# Recognizing an alanine-rich helix on a MarR family regulator

A surface rich in alanine offers few side chains to grip, while one rich in arginine carries charges that are costly to remove from water. The target here, a DNA-binding transcriptional regulator of the MarR family from Actinomycetes, presents both to a 68-residue minibinder.

Target sequence: MSQPVPAPEAAGPGLLYLVKQLELAVRARLDEVLRPVALTPLQYTALTVLERRSGLATAELARNSFVTDQAMADMVVALERRGLIVREGDPRDRRRRVIGLTGPGQELLDRVRDDVTALEERMVSQLNPRDAARFRAYVVACHAALADRPSR

Starting binder: GSYTAEELERLPFMPLEEKNNYKTLVAMLESEDNDLSPQERRIFGSAARFYERKIEMYKRELEEAERQ

Here is the predicted structure of the unmutated complex.
Amino acid sequence: MSQPVPAPEAAGPGLLYLVKQLELAVRARLDEVLRPVALTPLQYTALTVLERRSGLATAELARNSFVTDQAMADMVVALERRGLIVREGDPRDRRRRVIGLTGPGQELLDRVRDDVTALEERMVSQLNPRDAARFRAYVVACHAALADRPSR
Amino acid sequence: GSYTAEELERLPFMPLEEKNNYKTLVAMLESEDNDLSPQERRIFGSAARFYERKIEMYKRELEEAERQ
């Protein structure tokens, strides 16, 4: 006889909920870190995606930043107005517009890099170095398990 | 791991955080101080192989860019 699914375990928060709680705390602290440079966490994420890969169309950037096409279109307007990104014609297809990080955009990311690193250190500050390393490895492994998609 | 830190530095299209994630997994797997269980070795090993597939993708992107 198979073991029934335990209903009483649902009285405490599930792991997905706990991950969401941690993410919200990280987001709140990241918003504070980014305030001096006037970036939201989502804008910061989009800039880091462009740091990795320039030449993305808006829809590609939206997918890589986990936002809707409309939300990304609005963010692109705001970021371009600040000179942090640029929209240009694709040299191979003039009908295609692509997005790139500007020098000022890269400089802004460089300015907050140490503070973002310090936030990470703060998050694990109550863990000894061995446990912090183990925690990092488990988070990486859990993400890899979900990121490894079956289609393709 | 199958890829050294020097090999990763030669992959300009691979984001730094993905390089660091791979290095994290390899360091965990190769350090004797961690005393990993067999299940932990399978977990971190599986994640490391996921990144090795991504490294191959970035190597192909680099090869394509160099033909340009």

The target's Ala133, Ala137, Val140, Ala141, Ala144 and Ala147 line a helix bordered by charged groups, with its Arg52, Arg53 and Arg63 in a second patch. The binder's second and third helices lie against the alanine-rich helix.

All structures and effects on binding are computed estimates, untested by experiment. Each mutant is compared with the baseline, the best design up to that point. Edited residues always belong to the binder.

## The face against the target helix

The first mutant has arginine in place of Glu18 and leucine in place of Phe44, and predicted affinity falls sharply. Glu18 has no consistent partner, whereas Phe44 rests against target Arg134, Ala137, Tyr138 and Ala141. The mutant cannot be placed reliably, so blaming the lost ring is only an inference.

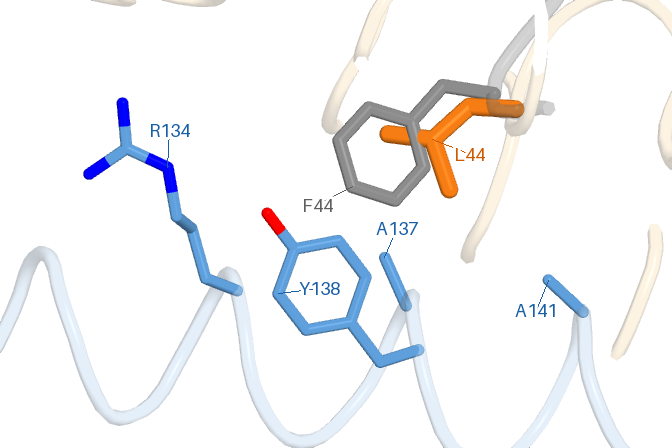
Leucine (orange) in place of Phe44 (gray), with target Arg134, Ala137, Tyr138 and Ala141 in blue. The close-ups each come from a single predicted structure, whose polar contacts are dashed; some don't hold up in repeat predictions, and the text doesn't count them.

With tyrosine in place of both Phe44 and Phe50, predicted affinity decreases. In the baseline, Phe50 covers target Ala144, Ala147 and Asp148. The mutant's binding mode is uncertain, but either added hydroxyl could be costly to bury against alanines.

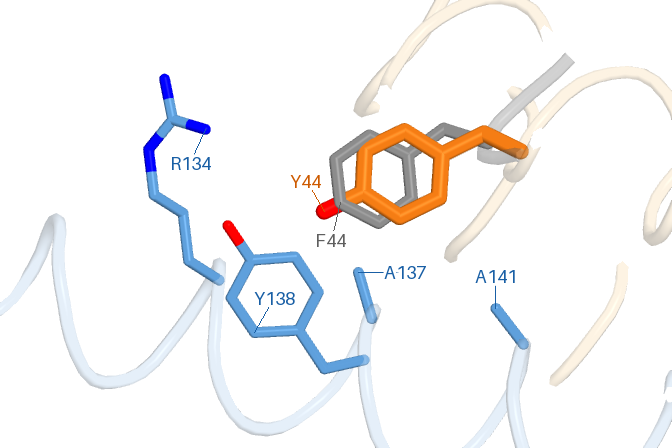
Tyrosine in place of Phe44, beside target Arg134, Ala137, Tyr138 and Ala141.

Glutamine in place of Ala47 comes out far behind in the prediction. The original methyl group meets target Ala141, a pairing that lets helices approach closely. No dependable complex emerges, probably because glutamine needs more room.

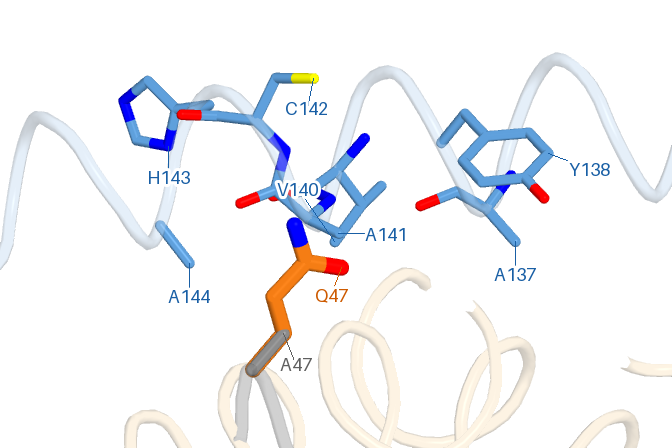
Glutamine in place of Ala47, overlaid on the baseline pose near target Val140, Ala141 and Ala144.

Aspartate in place of Asn21 leaves predicted affinity essentially unchanged. Both side chains lie against target Val140, suggesting that their similar shape matters more than their charge. Asn21 stays.

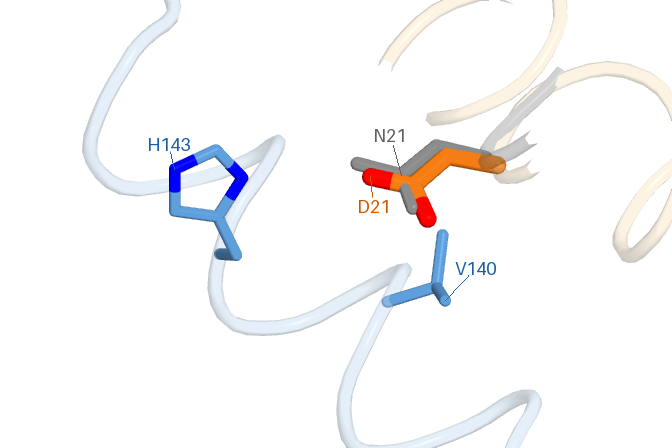
Aspartate in place of Asn21 near target Val140 and His143, with the old binder overlaid on the new pose.

Valine in place of Asn21, together with methionine in place of Phe44, makes predicted affinity fall steeply. Without a trustworthy pose, the fate of the contacts around target Val140 and Tyr138 is unknown. Flexible methionine may substitute poorly for a flat ring, although valine could also contribute.

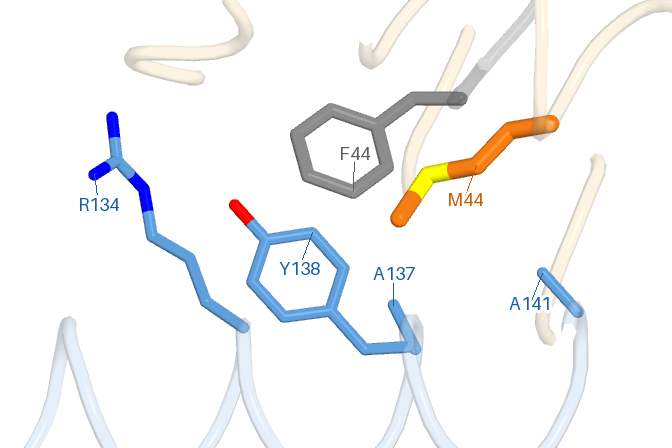
Methionine in place of Phe44, with target Arg134, Ala137, Tyr138 and Ala141.

A mutant with lysine in place of Glu40 and isoleucine in place of Phe50 comes out far behind in the prediction. Glu40 forms a salt bridge with target Arg134 and a hydrogen bond with target Tyr138. Lysine could repel that arginine, and isoleucine may cover less surface than a ring, but the modeled complex is too uncertain to tell.

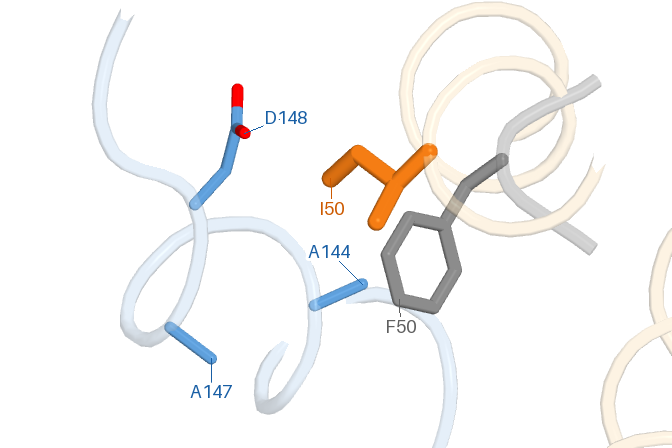
Isoleucine in place of Phe50, beside target Ala144, Ala147 and Asp148.

## The arginine-bearing flanks

With methionine in place of Lys19 and isoleucine in place of Asn34, predicted affinity rises. Lys19 has no regular contact, while Met19 grazes target Arg52 and Arg53. Ile34 leans on target Arg130, replacing backbone hydrogen bonds to target Arg130 and Arg134. Elsewhere, binder Glu9 gains a salt bridge with target Arg52, and binder Leu11 and Met14 gain backbone hydrogen bonds to target Arg53. Removing a positive charge may ease this approach, but neither edit is tested alone. Both enter the baseline.

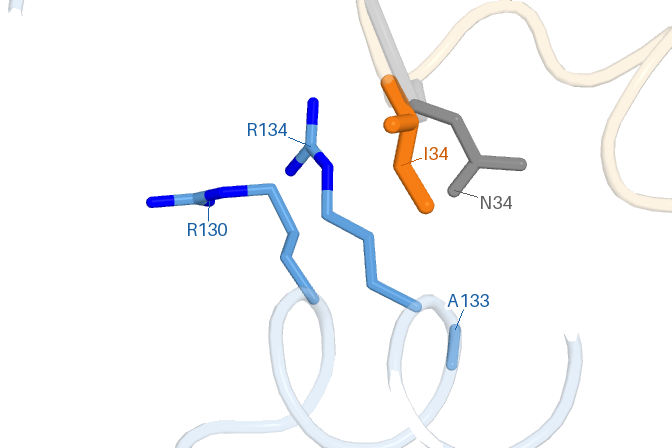
Isoleucine in place of Asn34 near target Arg130, Ala133 and Arg134, with the old binder overlaid on the new pose.

Aspartate in place of Asn20 increases predicted affinity. Asparagine only brushes target Arg52, whereas aspartate forms a salt bridge with it. The likely benefit is a complementary charge with almost no change in size. Asp20 is carried forward.

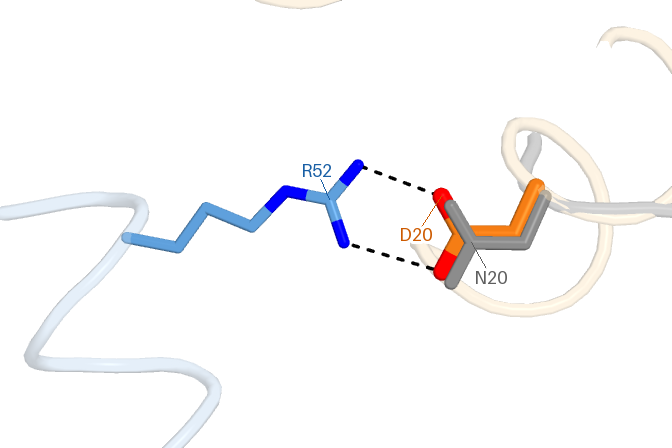
Aspartate in place of Asn20, facing target Arg52.

## The middle of the helical face

With valine in place of Phe44, predicted affinity decreases greatly. The baseline ring touches target Ala137, Tyr138 and Ala141, but valine maintains no contact, apparently being too short. New packing between binder Ile34 and target Arg134 does not compensate. This single edit isolates the importance of position 44.

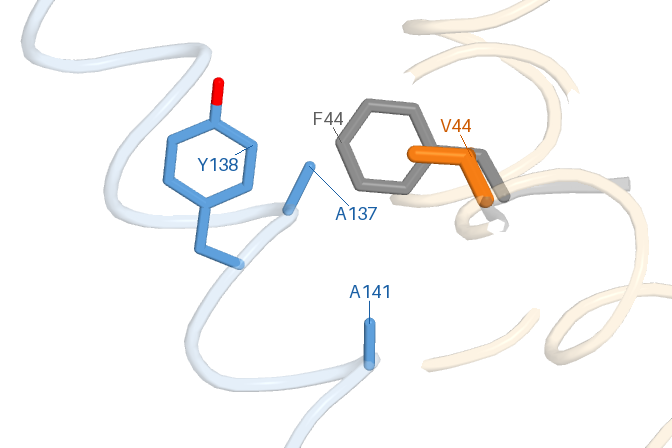
Valine in place of Phe44, with target Ala137, Tyr138 and Ala141.

## The patch from target Val49 to Phe66

Arginine in place of Glu17, paired with phenylalanine in place of Tyr58, comes out behind in the prediction. Position 17 still meets target Phe66, and position 58 gains a glancing contact with target Arg63. Packing shifts around binder Met14, Leu16 and Leu25, and the binder's own Arg53 loses its salt bridge with target Asp148. That loss may matter, but it cannot be assigned to either edit.

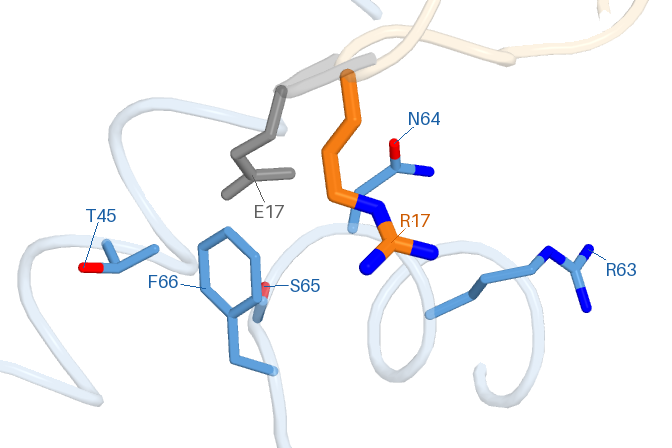
Arginine in place of Glu17, near target Arg63, Asn64 and Phe66.

With glutamate in place of Phe13, predicted affinity holds about level. The ring lies against target Glu60 and Arg63. Glutamate pairs with the arginine but also approaches the like-charged Glu60, so the effects plausibly cancel. The baseline keeps Phe13.

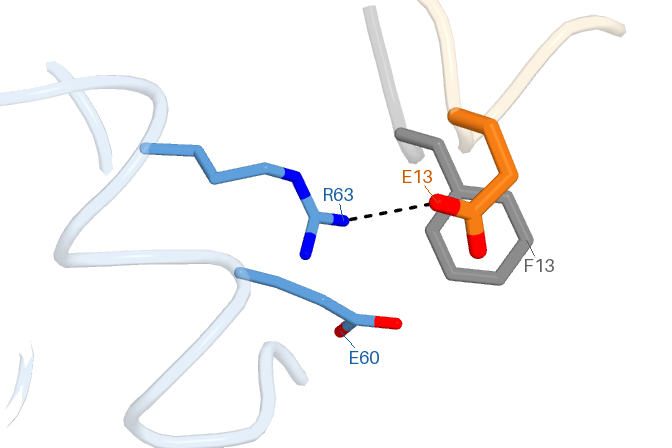
Glutamate in place of Phe13, beside target Glu60 and Arg63.

Glutamate in place of Leu16 makes predicted affinity fall. Leucine nestles against target Val49, Arg52 and Arg53. Glutamate keeps the backbone hydrogen bond to target Asn64 but trades the packing for a salt bridge with target Arg53, which seems to be worth less.

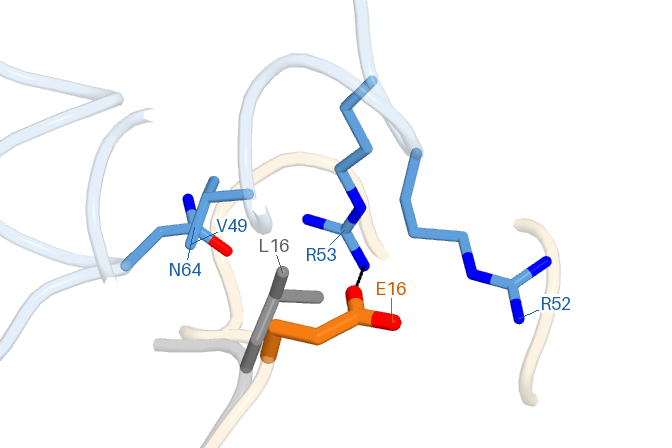
Glutamate in place of Leu16, among target Val49, Arg52, Arg53 and Asn64.

A mutant with alanine in place of Glu6 and phenylalanine in place of Glu17 comes out ahead in the prediction. Position 6 has no lasting contact in either form, while Phe17 reaches target His143 as well as Phe66. The ring thus spans both target regions, a plausible source of the gain, though the edits are not separated. Binder Lys23 also ceases to crowd target Arg52, but this happens in the preceding two mutants without net benefit. Both edits join the baseline.

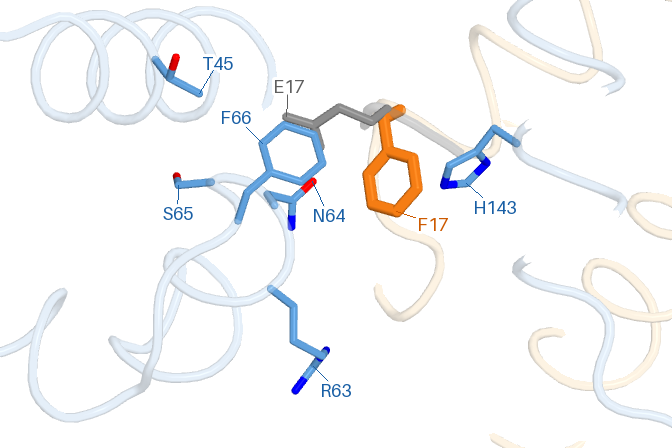
Phenylalanine in place of Glu17, near target Asn64, Phe66 and His143.

## Across both target regions

With proline in place of Asp20 and tryptophan in place of Met28, predicted affinity falls sharply. Asp20 pairs with target Arg52, and Met28 fits against target Ala133, Arg134 and Ala137. The mutant has no convincing placement. Proline removes the charge and may distort the second helix, while tryptophan may be too bulky.

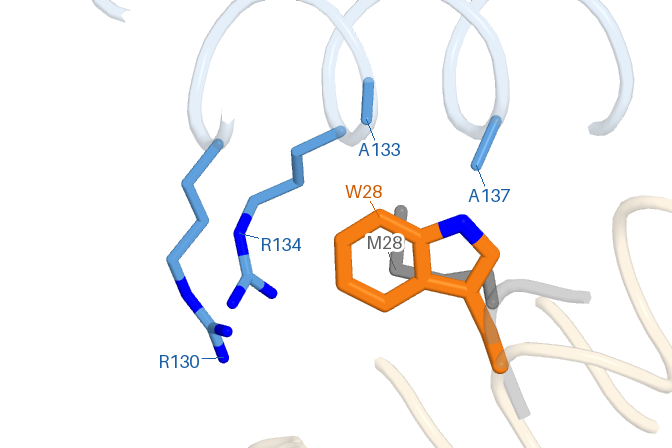
Tryptophan in place of Met28, with target Arg130, Ala133, Arg134 and Ala137.

Tyrosine in place of Glu40 decreases predicted affinity. It still touches target Tyr138 but loses the hydrogen bond to it and the salt bridge with target Arg134. Binder Asp35 also loses its backbone hydrogen bond to that arginine, and binder Ala47 leaves target Ala141. The carboxylate appears to help seat this whole region.

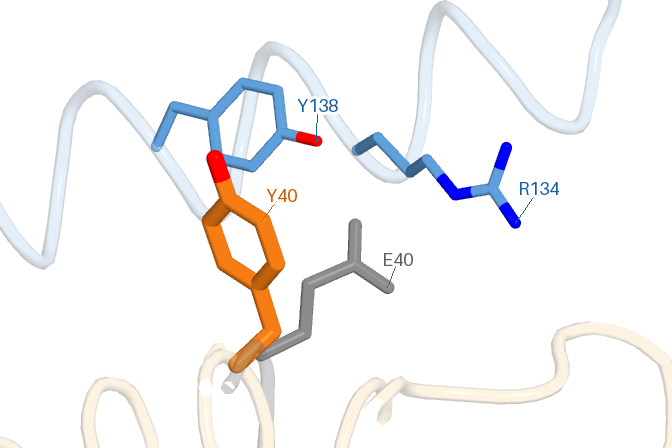
Tyrosine in place of Glu40, beside target Arg134 and Tyr138.

Glutamate in place of Pro15, combined with tyrosine in place of Phe44, comes out far behind in the prediction. Proline only skims the target, whereas Glu15 forms a salt bridge with target Arg63 and a hydrogen bond with target Asn64. However, position 44 loses target Ala141, and binder Tyr51 loses its hydrogen bond to target His143. The hydroxyl may displace the ring, though removing proline could also cost something.

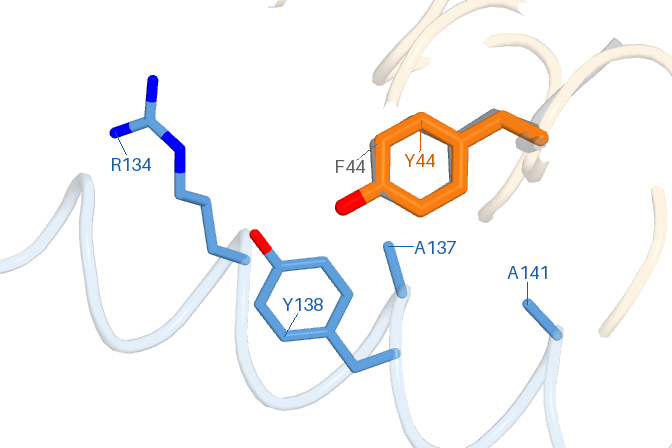
Tyrosine in place of Phe44, near target Arg134, Ala137, Tyr138 and Ala141.

With glycine in place of Pro12 and aspartate in place of Leu16, predicted affinity decreases greatly. Position 12 stays in marginal contact with target Arg53. Asp16 makes polar contacts with target Arg63 and Asn64 but gives up leucine's packing. Binder Leu25 and Tyr51 gain contacts, while binder Arg53 loses its salt bridge with target Asp148. As with glutamate at position 16, lost packing is a likely cost, and glycine may also loosen the loop.

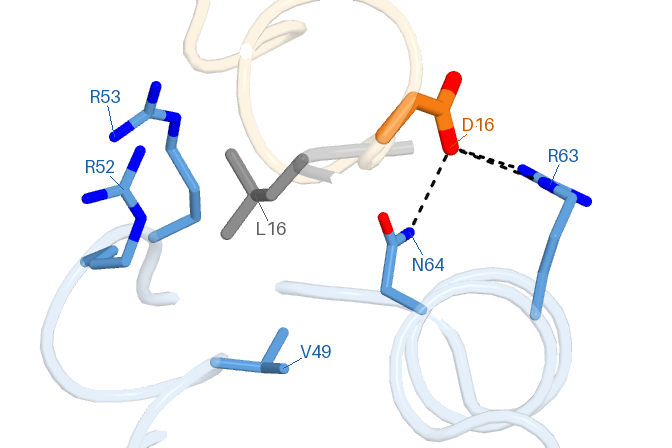
Aspartate in place of Leu16, among target Val49, Arg52, Arg53, Arg63 and Asn64.

## The interface as a whole

The best design carries Ala6, Phe17, Met19, Asp20 and Ile34. It comes out far ahead of the start in the prediction, with a confidently modeled interface.

Final binder: GSYTAAELERLPFMPLFEMDNYKTLVAMLESEDIDLSPQERRIFGSAARFYERKIEMYKRELEEAERQ

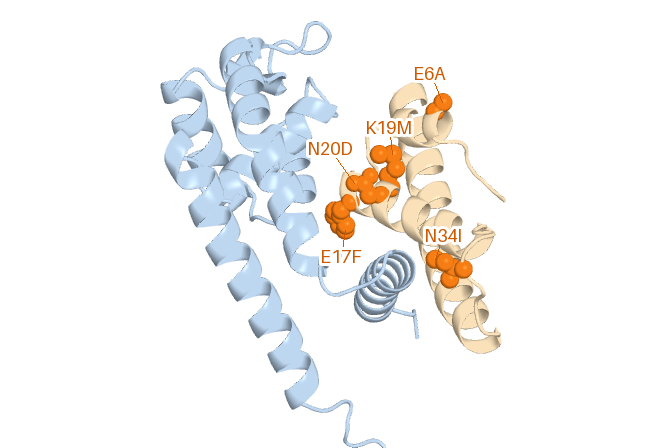
The final complex, with the target pale blue, the binder pale orange and side chains that differ from the start as orange spheres.

The predictions favor close nonpolar packing along the target helix, with phenylalanine at binder position 44 and a small residue at 47. Binder Met28 and Phe50 extend that surface, although neither is varied alone. At the second patch, the favored binder has leucine at 16 and phenylalanine at 17, the latter supported only by a paired edit. Binder Met19 and Ile34 are likewise favored as a pair.

Acidic side chains are favored at binder positions 20 and 40, opposite target Arg52 and Arg134, while binder positions 13 and 21 merely tolerate them. The predictions argue against shrinking or hydroxylating the binder's Phe44, lengthening its Ala47, removing the charge of its Glu40, or trading the packing of its Leu16 for a salt bridge.